Interviewer: The target is a thioesterase family protein from Alphaproteobacteria: MNPIIRFVITLVSASLASRVGVDDVTRTRMRVLPNDLDLNLHMTNARYLAIFDIAGMEFMIRAGLGRLMVGRGLRPLIGGRMIRHRFGVRPFERFTVSTRVLCWDDKWFYLDQRMETGRGVAAVVLTKGLVRDAGRAQTVRPDELLRSIGAAREAPSITPEIARWLAAEQMLRVQDDC

The starting minibinder is: DFEREFQFFVDILLIALDSPPKTMLRKLERLKEEVKKSSSGGSGFLYELVKAVIDLVRKKQNQ

This is the structural model for those sequences.
Amino acid sequence: MNPIIRFVITLVSASLASRVGVDDVTRTRMRVLPNDLDLNLHMTNARYLAIFDIAGMEFMIRAGLGRLMVGRGLRPLIGGRMIRHRFGVRPFERFTVSTRVLCWDDKWFYLDQRMETGRGVAAVVLTKGLVRDAGRAQTVRPDELLRSIGAAREAPSITPEIARWLAAEQMLRVQDDC
Amino acid sequence: DFEREFQFFVDILLIALDSPPKTMLRKLERLKEEVKKSSSGGSGFLYELVKAVIDLVRKKQNQ
């Protein structure tokens, strides 16, 4: 299957699936395609991240953001990611990407995504992302976004792994961060 | 050209995200015909993509 076809089919399937709440876990089923592998039959780092993006889009569509992205011009943006690889995937191997929101603050959502196979979890990623309103040229606060999709609730506490990740990320600051 | 092909791709996603299930097939069938009419060669990919989406929607609606 062509990667573009996989992307479109996954998004259409998500639009037909039952809605999820912000506390739910989505599971996006895929298979390792030849185009996902390099000459050593290993999936490249960039391909892992693209696959996790497809799964993240399923969560967003099923959470009710799909219509807002179309109707209000809301755009998800990735602010940072940390990936831990555990073992390599094999050609044509079936896998499931689980996606869940861990917590959020006044700007960012923090997600845990896992590539699950019959042999265990091949990779884990922490993602921080935000939603931008292109029409208003401003970032949408997570609490405001959740309210707009009928999912308002008090944010969970920032988890220790996210707190430590953010502290380490500060060591990568560029000039305009200070 | 590229801009027209990109618009068809966007149209597939808009139909999937915004249409009730009952009208989604009708809209996709119409889009398939538009892609067929506008393909001046080489765009068999978009036609096959719309066909694959229609098959997916039909399969889902029969469950």

Designer: Every structure and outcome here is computed, and none has been confirmed by experiment.

Interviewer: Does changing the binder's alanine 16 to lysine and alanine 52 to phenylalanine hurt binding?

Designer: Yes, it hurts predicted binding. Ala16 rests against the target's Val12, its backbone hydrogen-bonded to Ser15, while Ala52 grazes target Ile9. The variant cannot be placed reliably, perhaps because the larger side chains lack room.

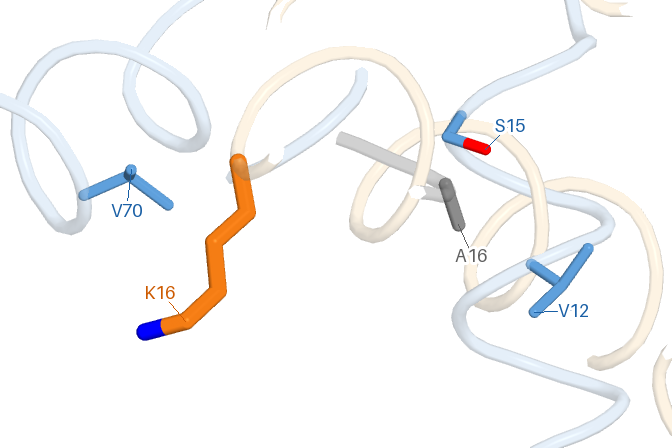
Alanine 16 to lysine, overlaid on the earlier pose, with the old side chain gray, the new orange, and target Val12, Ser15 and Val70 blue. Each close-up shows one of several predicted models, with close polar atoms joined by dashes; the description keeps to bonds found in a majority of the models.

Interviewer: Is phenylalanine 9 to leucine with leucine 17 to lysine harmful or helpful?

Designer: Harmful, the prediction suggests. Phe9 covers target Ile4, and Leu17 meets target Ile61 and Val70. No dependable pose emerges; burying lysine's charge among those hydrophobic groups may be costly.

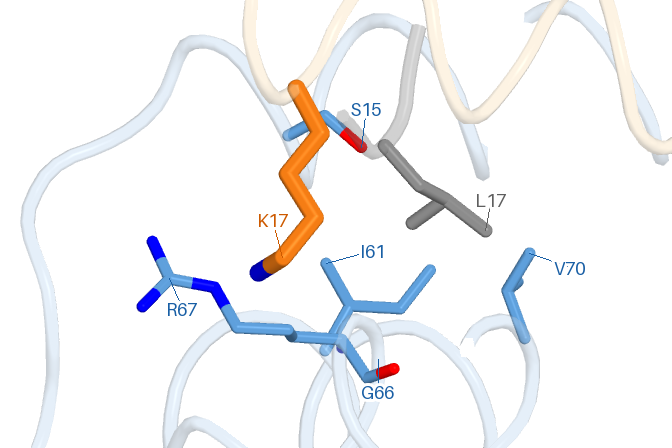
Leucine 17 to lysine, with target Ile61 and Val70.

Interviewer: In the model, do leucine 17 to asparagine and leucine 49 to lysine tighten or loosen the complex?

Designer: They loosen the modelled complex, leaving its arrangement uncertain. Leu49 lies against target Ile5 and Val8, so both substitutions put polar groups where leucines covered greasy surface. Either could be responsible.

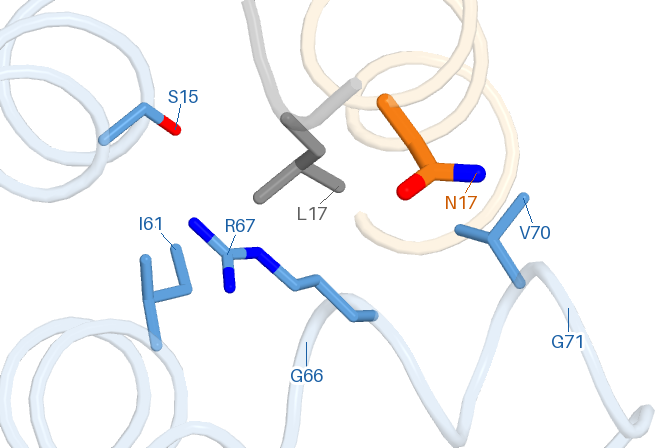
Leucine 17 to asparagine, with target Ile61 and Val70.

Interviewer: What do phenylalanine 9 to tryptophan and aspartate 18 to leucine do to binding strength?

Designer: Predicted strength decreases. Leucine cannot keep Asp18's salt bridge to target Arg67, and tryptophan may crowd target Ile4, though there is no trustworthy pose to check.

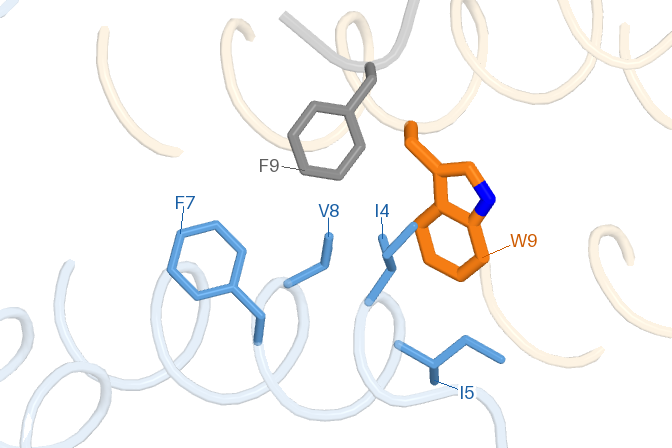
Phenylalanine 9 to tryptophan, with target Ile4 and Val8.

Interviewer: Take leucine 13 to histidine, leucine 17 to methionine, alanine 52 to leucine and lysine 60 to leucine. Favourable or unfavourable?

Designer: Unfavourable, as computed. Leu13 originally contacts target Leu11, and Lys60 target Leu16. Polar histidine may suit Leu11 poorly, but simultaneous substitutions and an unsettled pose obscure the cause.

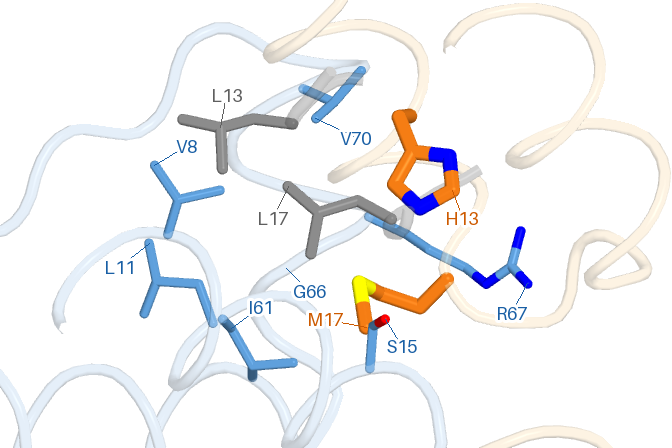
Leucine 17 to methionine and leucine 13 to histidine, overlaid on the earlier pose, with target Leu11, Ile61 and Val70.

Interviewer: Does alanine 16 to leucine with phenylalanine 45 to valine outperform the best design so far?

Designer: No, it is predicted to underperform, so the starting design stays. Phe45 spans target Asn2, Ile4 and Ile5. Valine probably covers less, while leucine may crowd target Val12; the new contacts are unclear.

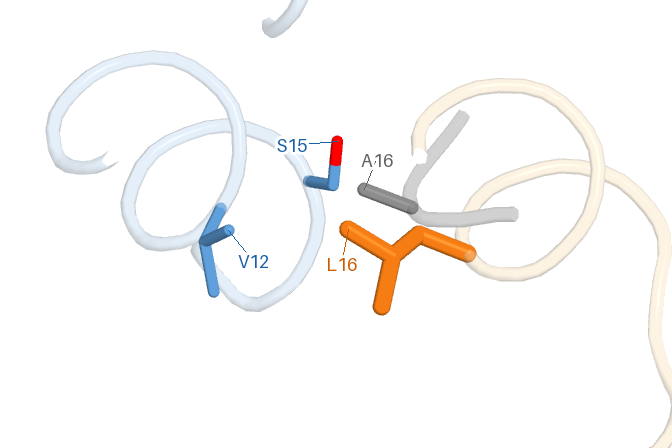
Alanine 16 to leucine, with target Val12 and Ser15.

Interviewer: Do aspartate 1 to serine, serine 19 to asparagine, serine 40 to threonine and alanine 52 to glutamine hurt binding?

Designer: No, they help predicted binding and are carried forward. The first three lie in loops without lasting target contact. Gln52, in helix 3, brushes target Ile5 as well as Ile9, and the binder's Asp18 gains contact with target Val70. These small shifts don't clearly explain the gain.

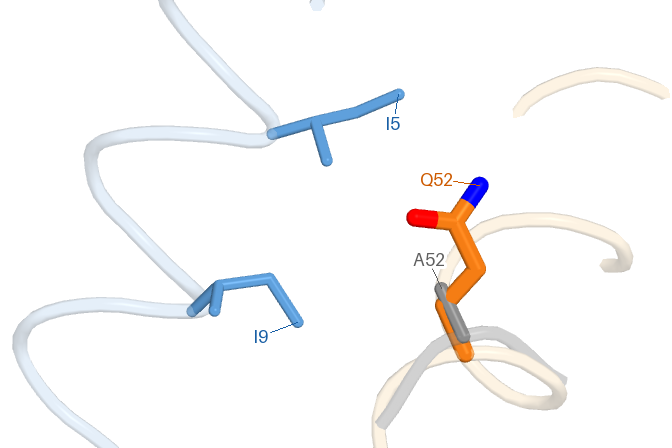
Alanine 52 to glutamine, with target Ile5 and Ile9.

Interviewer: Is a trial of leucine 13 to glutamine, phenylalanine 45 to arginine, valine 57 to isoleucine and lysine 60 to tyrosine harmful or helpful?

Designer: Very harmful, by the prediction, with no reliable placement. Val57 and Lys60 both meet target Leu16, but the likelier cost is replacing hydrophobic Leu13 and Phe45 with polar groups beside target Leu11, Ile4 and Ile5.

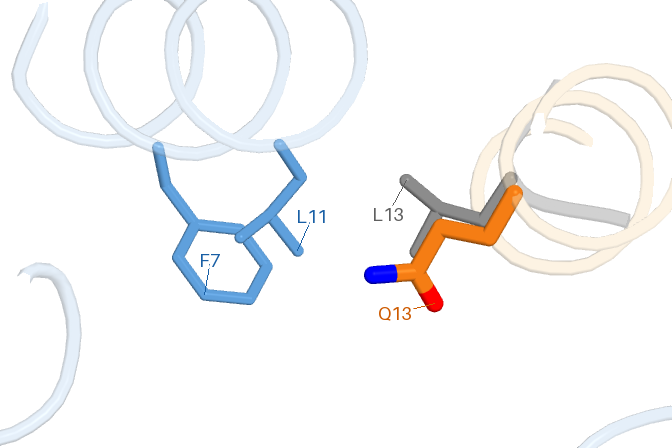
Leucine 13 to glutamine, overlaid on the earlier pose, with target Phe7 and Leu11.

Interviewer: Do leucine 17 to lysine and aspartate 18 to asparagine tighten or loosen the complex?

Designer: They greatly loosen the modelled complex. Both original residues touch target Val70, and the variant finds no convincing pose. Lysine at 17 is again suspect, though never tried alone.

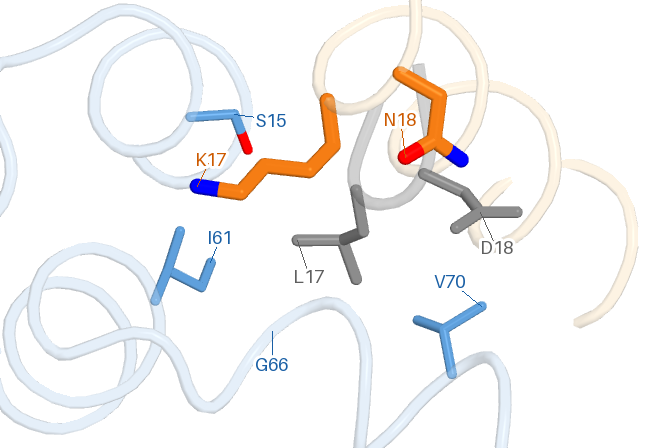
Leucine 17 to lysine and aspartate 18 to asparagine, with target Ile61 and Val70.

Interviewer: How do leucine 17 to phenylalanine and leucine 56 to valine affect binding strength?

Designer: Predicted strength increases, and both are kept. Phe17 retains target Ile61 and Val70 and adds Ser15, Gly66 and Arg67. Val56 keeps target Ile9 but gives up Val12 and Ser13, and the binder's Asp18 leaves target Val70. The ring's broader coverage plausibly outweighs those losses.

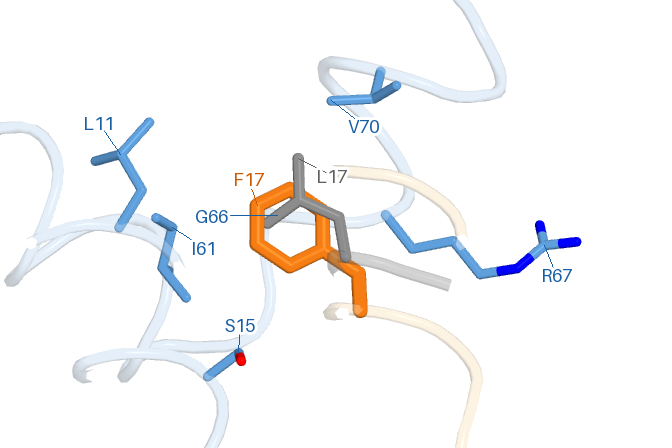
Leucine 17 to phenylalanine, with target Ser15, Ile61, Gly66, Arg67 and Val70.

Interviewer: Are aspartate 18 to glutamate and glutamine 61 to isoleucine favourable or unfavourable?

Designer: Favourable in the model, so both stay. Glu18 leans against target Arg67 where Asp18 formed a salt bridge, and binder position 61 has no persistent contact before or after. The contacts leave this gain unexplained.

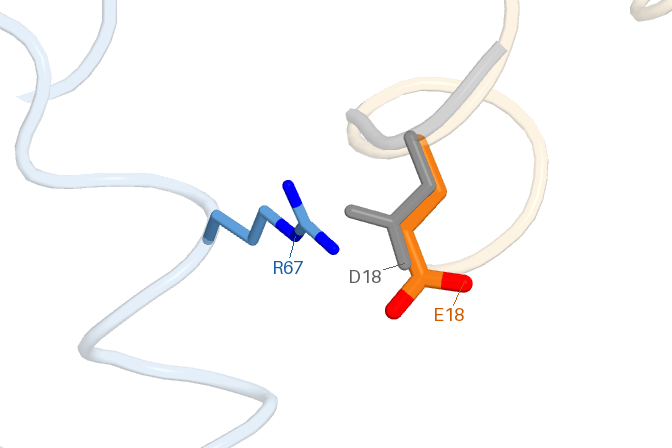
Aspartate 18 to glutamate, with target Arg67.

Interviewer: Does alanine 16 to lysine with methionine 24 to glutamine outperform the best design so far?

Designer: No, it is predicted to fall far short, with no dependable pose. Lysine may not fit where Ala16 meets target Val12, and glutamine probably covers target Leu16 less well than the hydrophobic Met24 of helix 2.

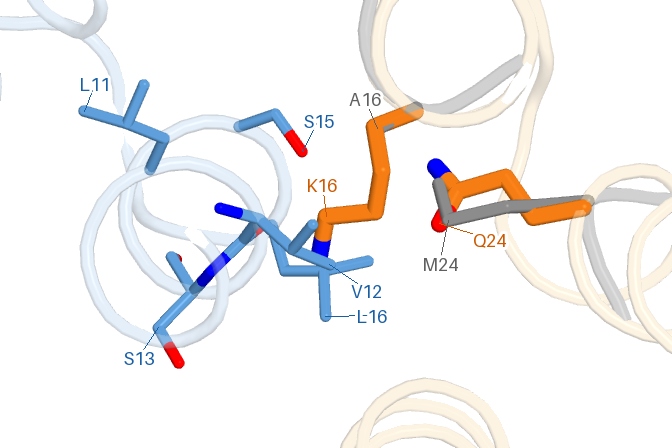
Alanine 16 to lysine and methionine 24 to glutamine, overlaid on the earlier pose, with target Val12, Ser15 and Leu16.

Interviewer: Do valine 10 to lysine and lysine 60 to phenylalanine hurt binding?

Designer: No, they help predicted binding, and both are retained. Lys10 settles against target Val70, which Val10 only skimmed, perhaps using its long hydrocarbon stem. Phe60 keeps the contact with target Leu16, presumably as a better hydrophobic partner. Ala16 loses its hydrogen bond to target Ser15.

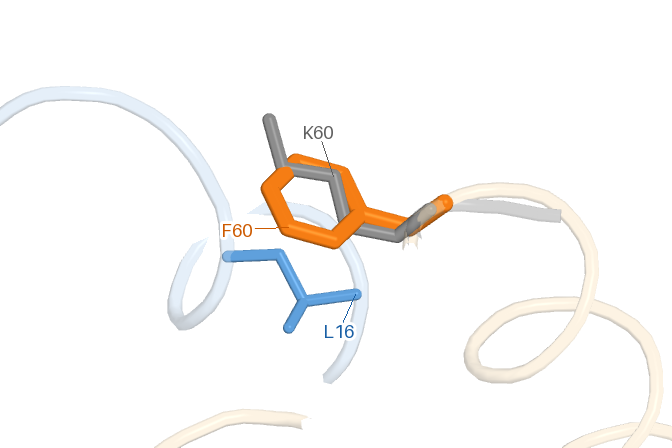
Lysine 60 to phenylalanine, with target Leu16.

Interviewer: Are phenylalanine 17 to tryptophan and valine 57 to proline harmful or helpful?

Designer: Very harmful, as modelled. Trp17 hydrogen-bonds to the backbone of target Leu11 but loses Ser15 and Arg67, while the binder's Ala16 regains its hydrogen bond. Val57 lightly touches target Val12 and Leu16; Pro57 reaches only Leu16. The binder's Val53 and Val56 leave target Ile9, with Val56 moving to Val12 and Ser13. Proline may distort helix 3, though tryptophan could share the blame.

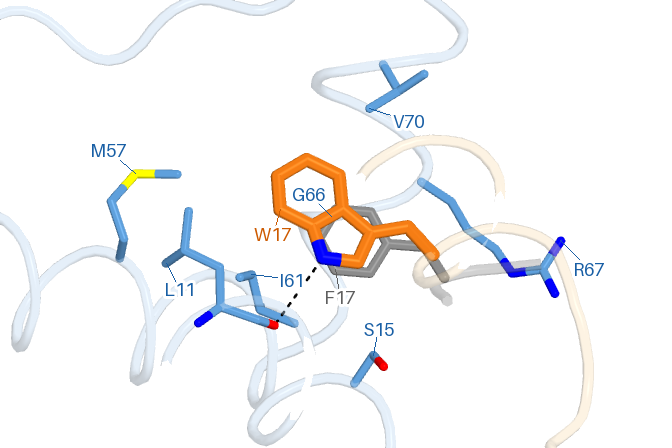
Phenylalanine 17 to tryptophan, with target Leu11, Ile61 and Val70.

Interviewer: Do lysine 10 to phenylalanine and glutamate 18 to tyrosine tighten or loosen the complex?

Designer: Neither; predicted binding is about the same, so they aren't adopted. Phe10 still meets target Val70. Tyr18 stays against target Arg67 and hydrogen-bonds to its backbone, and Ala16's bond to target Ser15 returns. Extra hydrogen bonds need not bring a net gain.

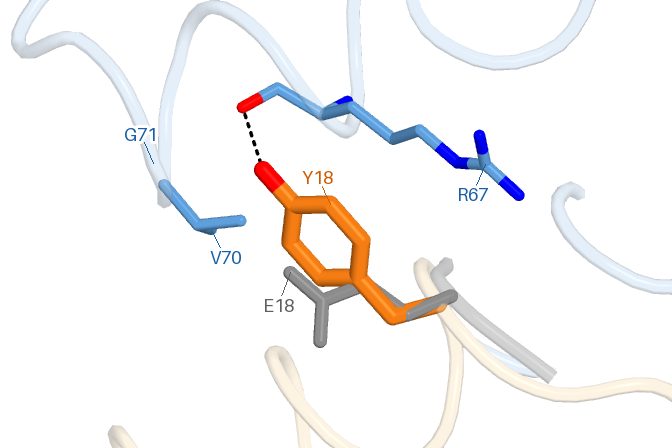
Glutamate 18 to tyrosine, with target Arg67, Val70 and Gly71.

Interviewer: What is the impact of leucine 13 to tyrosine and leucine 14 to phenylalanine?

Designer: Predicted binding strength drops sharply. Both leucines touch target Val70, and Leu13 also meets target Leu11. The rings may be too bulky, but the variant's placement is too uncertain to tell.

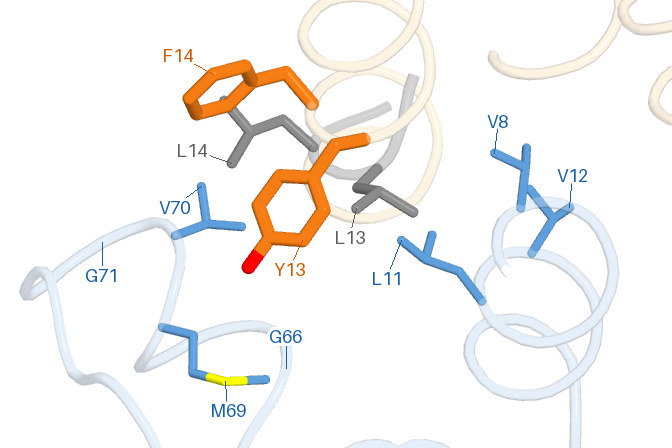
Leucine 13 to tyrosine and leucine 14 to phenylalanine, with target Leu11 and Val70.

Interviewer: Which design is best overall?

Designer: The one that adds Lys10 and Phe60, predicted to be far better than the start, with a confidently modelled interface. It also carries Ser1, Phe17, Glu18, Asn19, Thr40, Gln52, Val56 and Ile61: SFEREFQFFKDILLIAFENPPKTMLRKLERLKEEVKKSSTGGSGFLYELVKQVIDVVRKFINQ

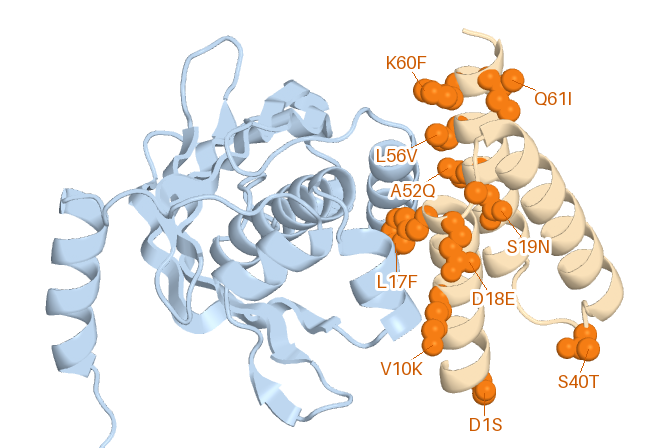
The final complex, target pale blue and binder pale orange, with side chains that differ from the start as orange spheres.

Interviewer: What does this target want from a binder?

Designer: The predictions favour hydrophobic coverage of its helices, though grouped substitutions make each preference an inference. On binder helix 1, that means Phe9 against target Ile4, leucines at 13 and 14, a small Ala16, and Phe17 reaching target Ile61 and Val70. Positions 10 and 18 accept long charged or aromatic side chains.

Met24 and Phe60 cover target Leu16, while Phe45, Leu49, Val53 and Val56 line the target's first helix. The predictions argue against polar or charged replacements at binder positions 13, 17, 24, 45 and 49, extra bulk at 13, 14 and 16, and proline within helix 3.